Side-chain swaps in a nanobody against citrate lyase acyl carrier protein

Target, bacterial citrate lyase acyl carrier protein: MELKVAAVAGTTDKNDIFISIEPSSQGIEISLKSKVMEQFGDNIRETIENTLKDMGISSAKIEAEDNGAVEVVIMSRVQTAVMRSAQSTKYIWK

Starting nanobody, numbered sequentially along the chain: QVQLVESGGGLVQPGRSLRLSCAASGYTSDILRMAWYRQAPGKQRELVASIFSFGATIYADSVKGRFTISRDNGKNTVYLQMNSLKPEDTAVYYCNVEFDDYWGQGTQVTVSS

Predicted complex (target, then binder):
């Protein structure tokens, strides 16, 4: 899957994660801030990375602000942002 | 030490424009999200707009299409262009950085005929 435009998903509300993604040629770069960064920051980053890999994305710039999202929410927001960036409707709907 | 300095407020007639700016200093790491909030007398502070360092934006429904948030990452400065101002936009406007409990004195915007 190829990213084409910058896109976003999610919110900055409690229990959500805001994801911003844009195309890149320099691998996967993740800038993450989280209310639970100290305890779960590595897990959140890994969830984002694995979701990108499962969707066939090898290069992207990601900004993420987590306000306590559970793993399934993180996966869902990343998937949505990727589909919006790739302008695709063949994956999971929002 | 962290400092947020807002400027650009004033008294204007309905339908006019103002541009707010806010410089952030004292941060030791890159700032992910900068935001504008506002608080009208007797009301709770509410989000007006946010902007992320890659340029993604969030707007309150009440200002969509009228306000534009932008930022200069080199200066850690966020701007709010407020067009088509209405009396209900009257408030003190504050800038803020993600997860930060620091609030400056803000800048007053008054829209009155």
């Amino acid at each position: 899957m190829e990213l084409k435009v910058a896109a976003v998903a999610g919110t900055t509300d409690k229990n959500d994660i805001f994801i911003s993604i844009e195309p890149s040629s320099q691998g996967i770069e993740i800038s993450l801030k989280s209310k639970v960064m100290e305890q779960f920051g590595d897990n959140i980053r890994e969830t984002i990375e694995n979701t990108l890999k499962d969707m066939g994305i090898s290069s992207a710039k990601i900004e993420a602000e987590d306000n306590g999202a559970v793993e399934v929410v993180i996966m869902s927001r990343v998937q949505t942002a990727v589909m919006r960036s790739a302008q695709s409707t063949k994956y999971i709907w929002k | 030490q962290v400092q947020l300095v807002e400027s650009g407020g004033g008294l204007v007639q309905p339908g006019r424009s103002l541009r707010l700016s806010c410089a952030a200093s004292g941060y030791t790491s890159d700032i992910l999200r900068m935001a504008w909030y506002r608080q009208a007398p007797g009301k709770q502070r509410e989000l007006v707009a946010s902007i992320f360092s890659f340029g993604a934006t969030i707007y309150a429904d009440s200002v969509k299409g009228r306000f534009t948030i932008s930022r200069d990452n080199g200066k850690n400065t966020v701007y709010l262009q407020m067009n088509s101002l209405k009396p209900e936009d009257t408030a003190v406007y504050y800038c803020n950085v993600e997860f930060d409990d620091y609030w400056g004195q803000g800048t007053q915007v008054t829209v009155s005929s």

All structures and outcomes here are computed predictions, and none has been measured.

1. The first trial combines R33→L in CDR1 with F54→L in CDR2 and is predicted to bind much more weakly than the start. Binder R33 originally contacts target T12 and forms a salt bridge with E65, while binder F54 lies against target K61 and E63. The variant has no reliable pose, so the start remains the working design.

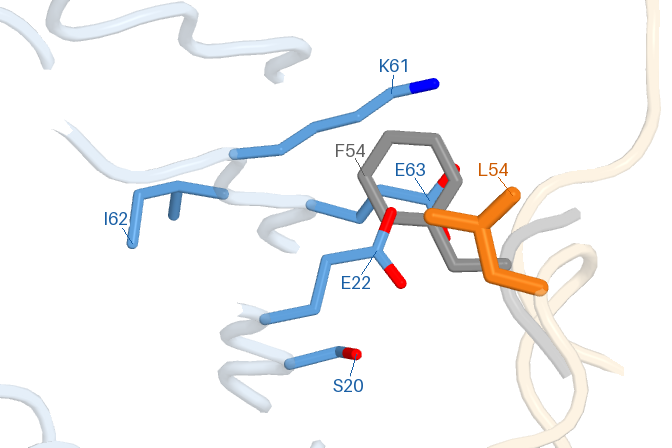
F54→L near target K61 and E63, with the old side chain gray, the new one orange and target residues blue. Each close-up shows one of several predicted models, with close polar atoms joined by dashes; the description keeps to bonds found in a majority of the models.

2. Together, F52→M and F54→M in CDR2 are predicted to boost binding. Position 52 keeps target F18 and trades E65 for E63; position 54 retains its contacts and adds target S20 and E22. Flexible methionines may fit these strands better than rigid rings, although neither swap is isolated. Both carry forward.

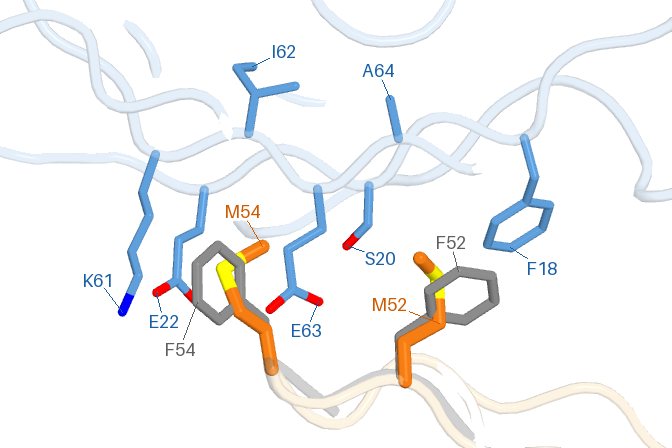
F52→M and F54→M beside target F18, S20, E22, K61 and E63.

3. F99→W in CDR3 gives a poorer predicted binder than the working design. The phenylalanine rests on target K33, S34, K35, E65 and N67, whereas tryptophan gains D66 and loses K33. The larger ring may sit less comfortably here, and F99 stays.

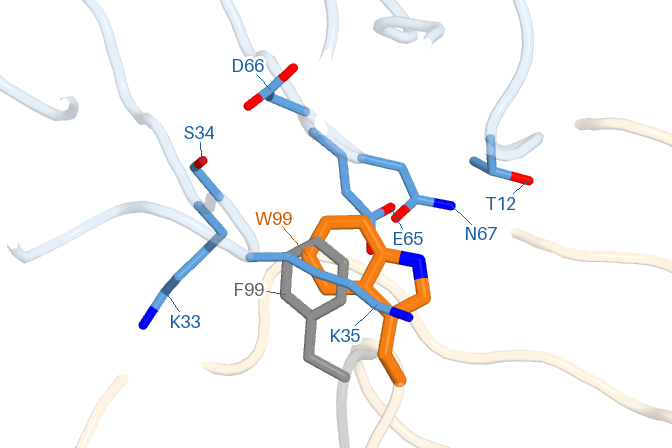
F99→W among target K33, K35, E65 and D66.

4. With S53→K and M54→F in CDR2, the nanobody is predicted to bind far more weakly. In the working design, S53 hydrogen-bonds to target E63 and M54 spans target S20, E22, K61 and E63. Lysine could in principle pair with E63, but no dependable complex emerges, and both swaps are dropped.

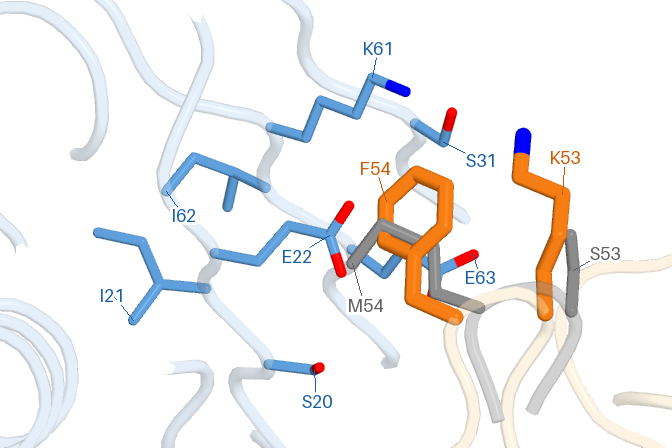
S53→K and M54→F near target E22, K61 and E63.

5. M52→L with M54→T, both in CDR2, is predicted to diminish binding sharply. Shorter, branched side chains may fail to reproduce the methionines' reach across target F18, E22, K61 and E63, though the variant's placement is too uncertain to tell. The methionines remain.

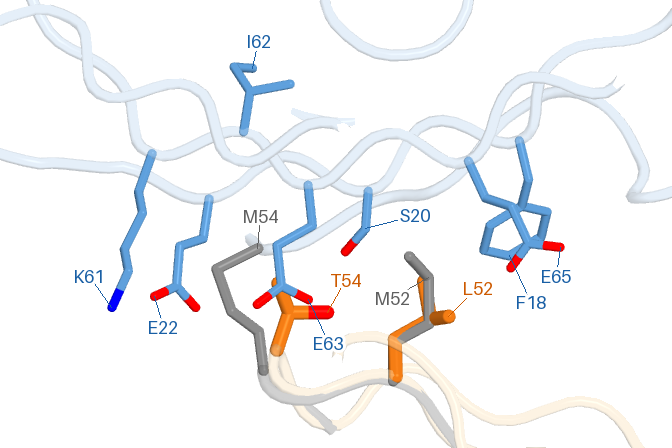
M52→L and M54→T overlaid on the earlier pose, near target F18, K61 and E63.

6. L32→G in CDR1 yields a better predicted binder. Leucine lies against target K33, E63 and E65, while glycine only grazes K33 and E63. Contacts alone do not explain the gain; removing a hydrophobic group from charged surroundings, or freeing the loop backbone, may help. G32 joins the working design.

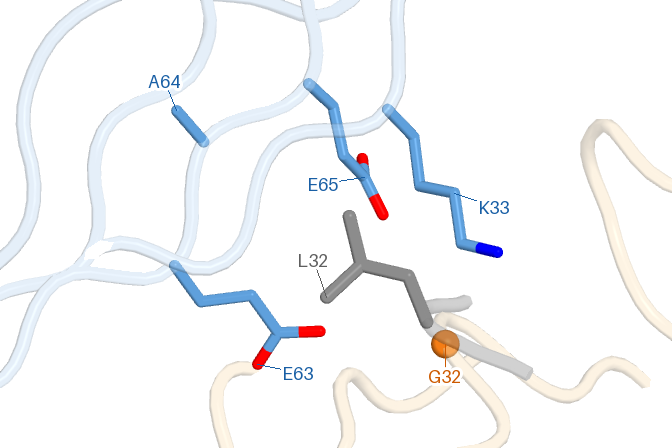
L32→G beside target K33, E63 and E65.

7. The variant with S53→H in CDR2 and E98→A in CDR3 is predicted to bind much more tightly. Position 53 keeps a backbone hydrogen bond to target E63 but loses serine's additional bond to it. Binder E98 has no persistent contact in the working design, and alanine just brushes target E65. Removing a negative charge near that glutamate may help, but the swaps cannot be credited separately. Both are kept.

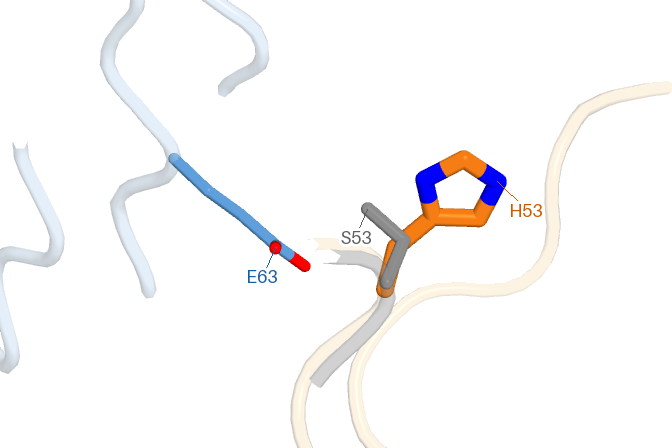
S53→H next to target E63.

8. M52→Q in CDR2 is predicted to diminish binding greatly. Methionine contacts target F18 and E63, and with glutamine the complex is no longer well defined. The two are similar in length, which suggests that the surface beside F18 needs a nonpolar partner. M52 stays.

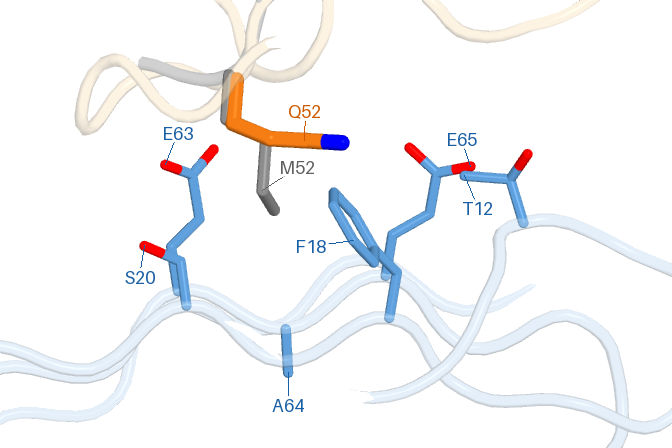
M52→Q overlaid on the earlier pose, near target F18 and E63.

9. R33→V in CDR1 makes a far poorer predicted binder. Arginine's contact with target T12 and salt bridge to E65 disappear, and the nanobody adopts a different pose, with valine against target V36 and F40. The charge pair probably helps set the original orientation, and R33 is retained.

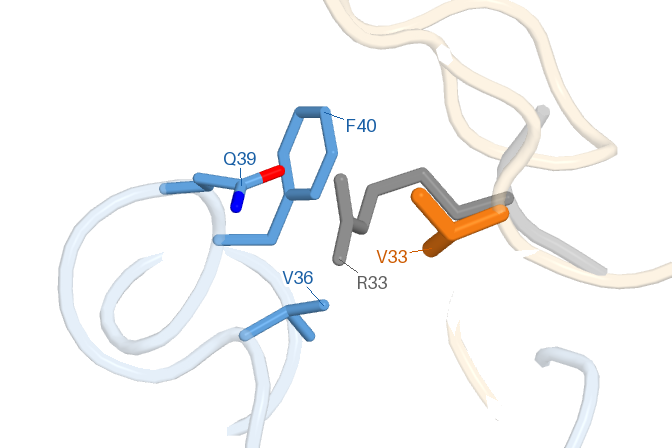
R33→V near target V36, Q39 and F40, with the old binder overlaid on the new pose.

10. Pairing D30→T in CDR1 with F99→Y in CDR3 is predicted to diminish binding. Position 30 keeps its backbone hydrogen bond to target K33. Tyrosine preserves the ring's contacts and adds hydrogen bonds to target N67 and the D66 backbone. These contacts do not account for the loss, and neither swap is kept.

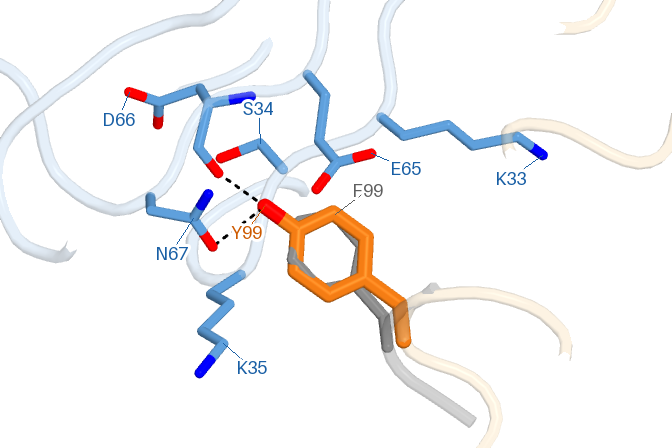
F99→Y among target K35, E65, D66 and N67.

11. A nanobody carrying A56→L and I58→V in CDR2 is predicted to bind much more weakly. Binder A56 lightly touches target V8 and S20, and binder I58 leans on target F18. Leucine might crowd the strands, or valine might cover F18 less well, but no trustworthy pose distinguishes these possibilities. The working design stands.

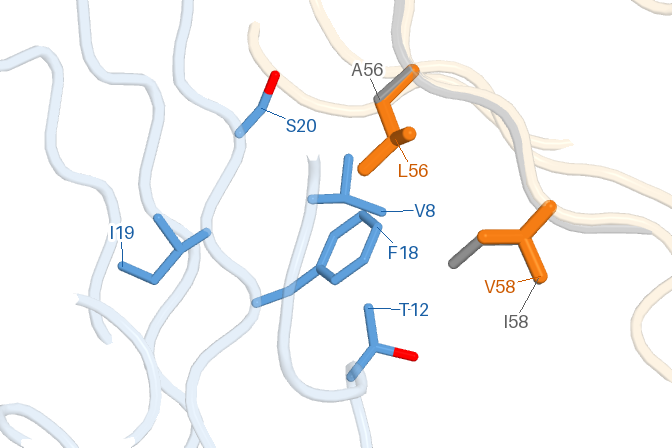
A56→L and I58→V overlaid on the earlier pose, near target V8, F18 and S20.

12. M52→F in CDR2 plus A98→G in CDR3 produces a much poorer predicted binder. The swaps replace the methionine lying on target F18 and E63 and the alanine skimming E65, leaving the binding mode unresolved. The starting design accommodates F52, so its altered surroundings or a looser CDR3 may be responsible. Both are discarded.

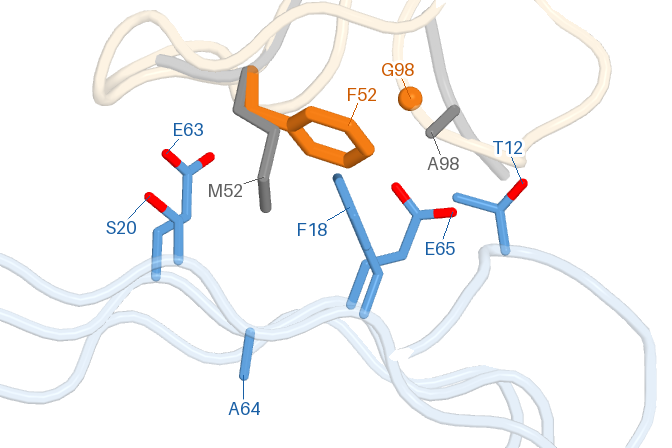
M52→F and A98→G overlaid on the earlier pose, near target F18, E63 and E65.

13. The CDR1 swaps G32→N and R33→H are predicted to diminish binding severely, and the variant cannot be placed reliably. Asparagine restores bulk near target K33 and E63, while histidine, shorter than arginine and mostly neutral, is unlikely to sustain the salt bridge to target E65. Neither carries forward.

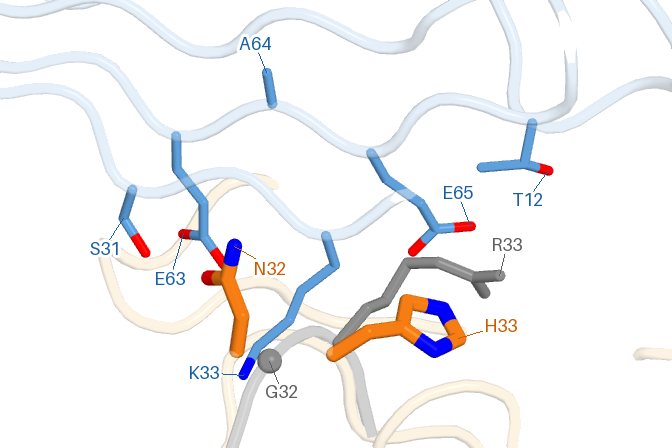
G32→N and R33→H overlaid on the earlier pose, near target T12, K33 and E65.

14. F99→H in CDR3 leaves predicted binding about the same. Histidine keeps target S34, K35 and E65, loses K33 and hydrogen-bonds to N67. The polar bond may offset the reduced packing of a smaller ring. The working design keeps F99.

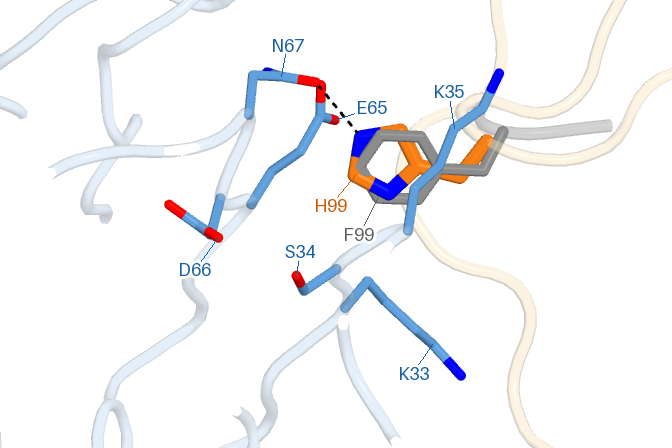
F99→H among target S34, K35, E65 and N67.

15. With R33→L alone in CDR1, the design is predicted to bind far more weakly. Leucine cannot replace arginine's salt bridge to target E65, and no clear pose is found. As with valine, the loss of charge and reach is the likely cause, so R33 stays.

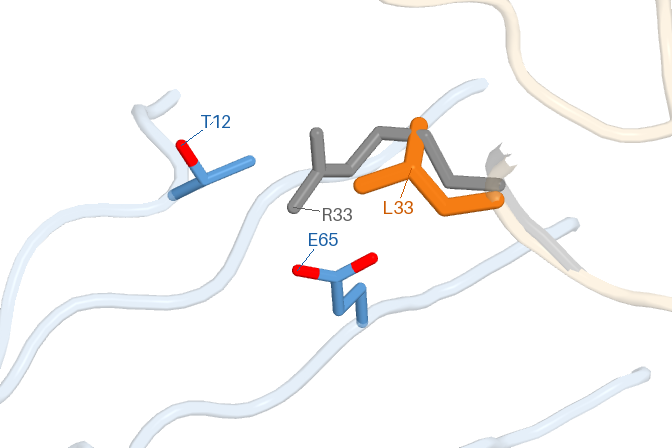
R33→L overlaid on the earlier pose, near target T12 and E65.

16. Combining G32→Y in CDR1 with F99→W in CDR3 gives a far poorer predicted binder. Tyrosine contacts target K33 and hydrogen-bonds to the A64 backbone; tryptophan bonds to target E65 but leaves N67. Elsewhere, binder R33 loses target T12 and binder M54 loses target I62, suggesting that the added bulk disturbs the wider fit. Both swaps are dropped.

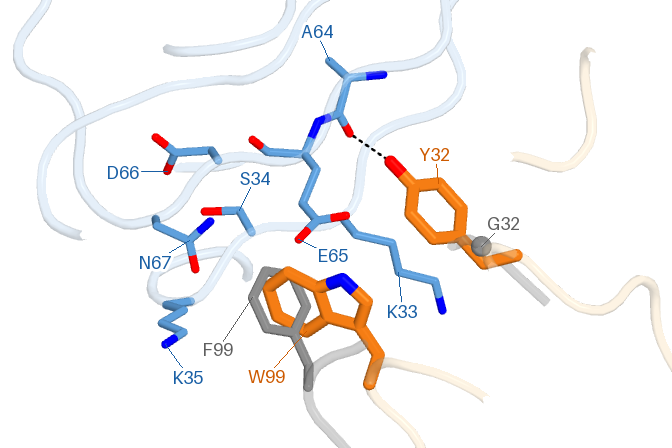
G32→Y and F99→W beside target K33, A64, E65 and N67.

17. D30→Y in CDR1 with A56→R in CDR2 is predicted to diminish binding greatly. Binder D30 makes a backbone hydrogen bond to target K33, and binder A56 sits just within reach of target V8 and S20. Either large replacement could interfere, but without a credible pose the cause stays open. Neither is adopted.

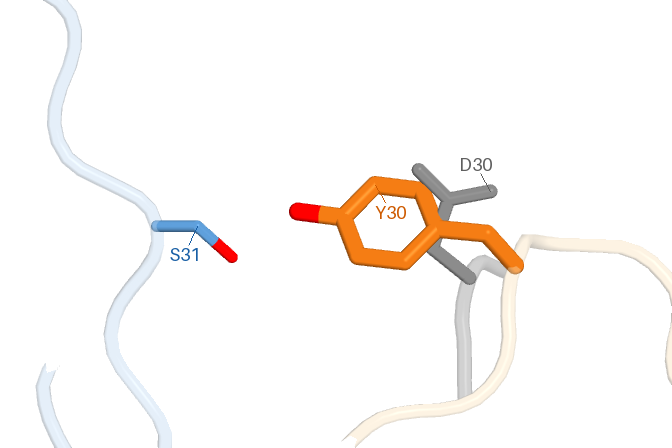
D30→Y overlaid on the earlier pose, near target S31.

The best design overall is the working design from trial 7. It carries L32→G, F52→M, S53→H, F54→M and E98→A and is predicted to bind much more tightly than the start.

Final nanobody: QVQLVESGGGLVQPGRSLRLSCAASGYTSDIGRMAWYRQAPGKQRELVASIMHMGATIYADSVKGRFTISRDNGKNTVYLQMNSLKPEDTAVYYCNVAFDDYWGQGTQVTVSS

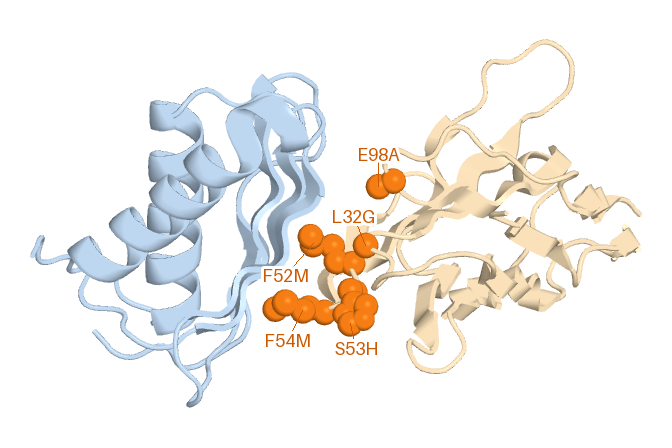
The final complex, with the target pale blue, the binder pale orange and side chains that differ from the start as orange spheres.

The predictions favor a binder that pairs one well-placed positive charge with moderate nonpolar packing across the target's strands. The clearest preference is arginine at binder position 33, reaching target T12 and E65. In CDR2, the predictions favor flexible methionines at 52 and 54, the first against target F18 and E63 and the second across target E22, K61, I62 and E63, with binder I58 also covering F18. Backbone hydrogen bonds link binder H53 and M54 to target E63, and binder D30 to target K33. Position 99 suits a modest ring, phenylalanine or histidine, against target S34, K35 and E65. Glycine is favored at 32, as is alanine at 98 in combination with H53.

The models disfavor replacing binder R33, placing polar glutamine at 52 or enlarging 99 to tryptophan. Bulky residues at 30, 32 and 56 also fare poorly, although that evidence comes mostly from paired swaps. Extra hydrogen bonds do not by themselves make a better predicted binder, particularly when existing contacts are lost elsewhere.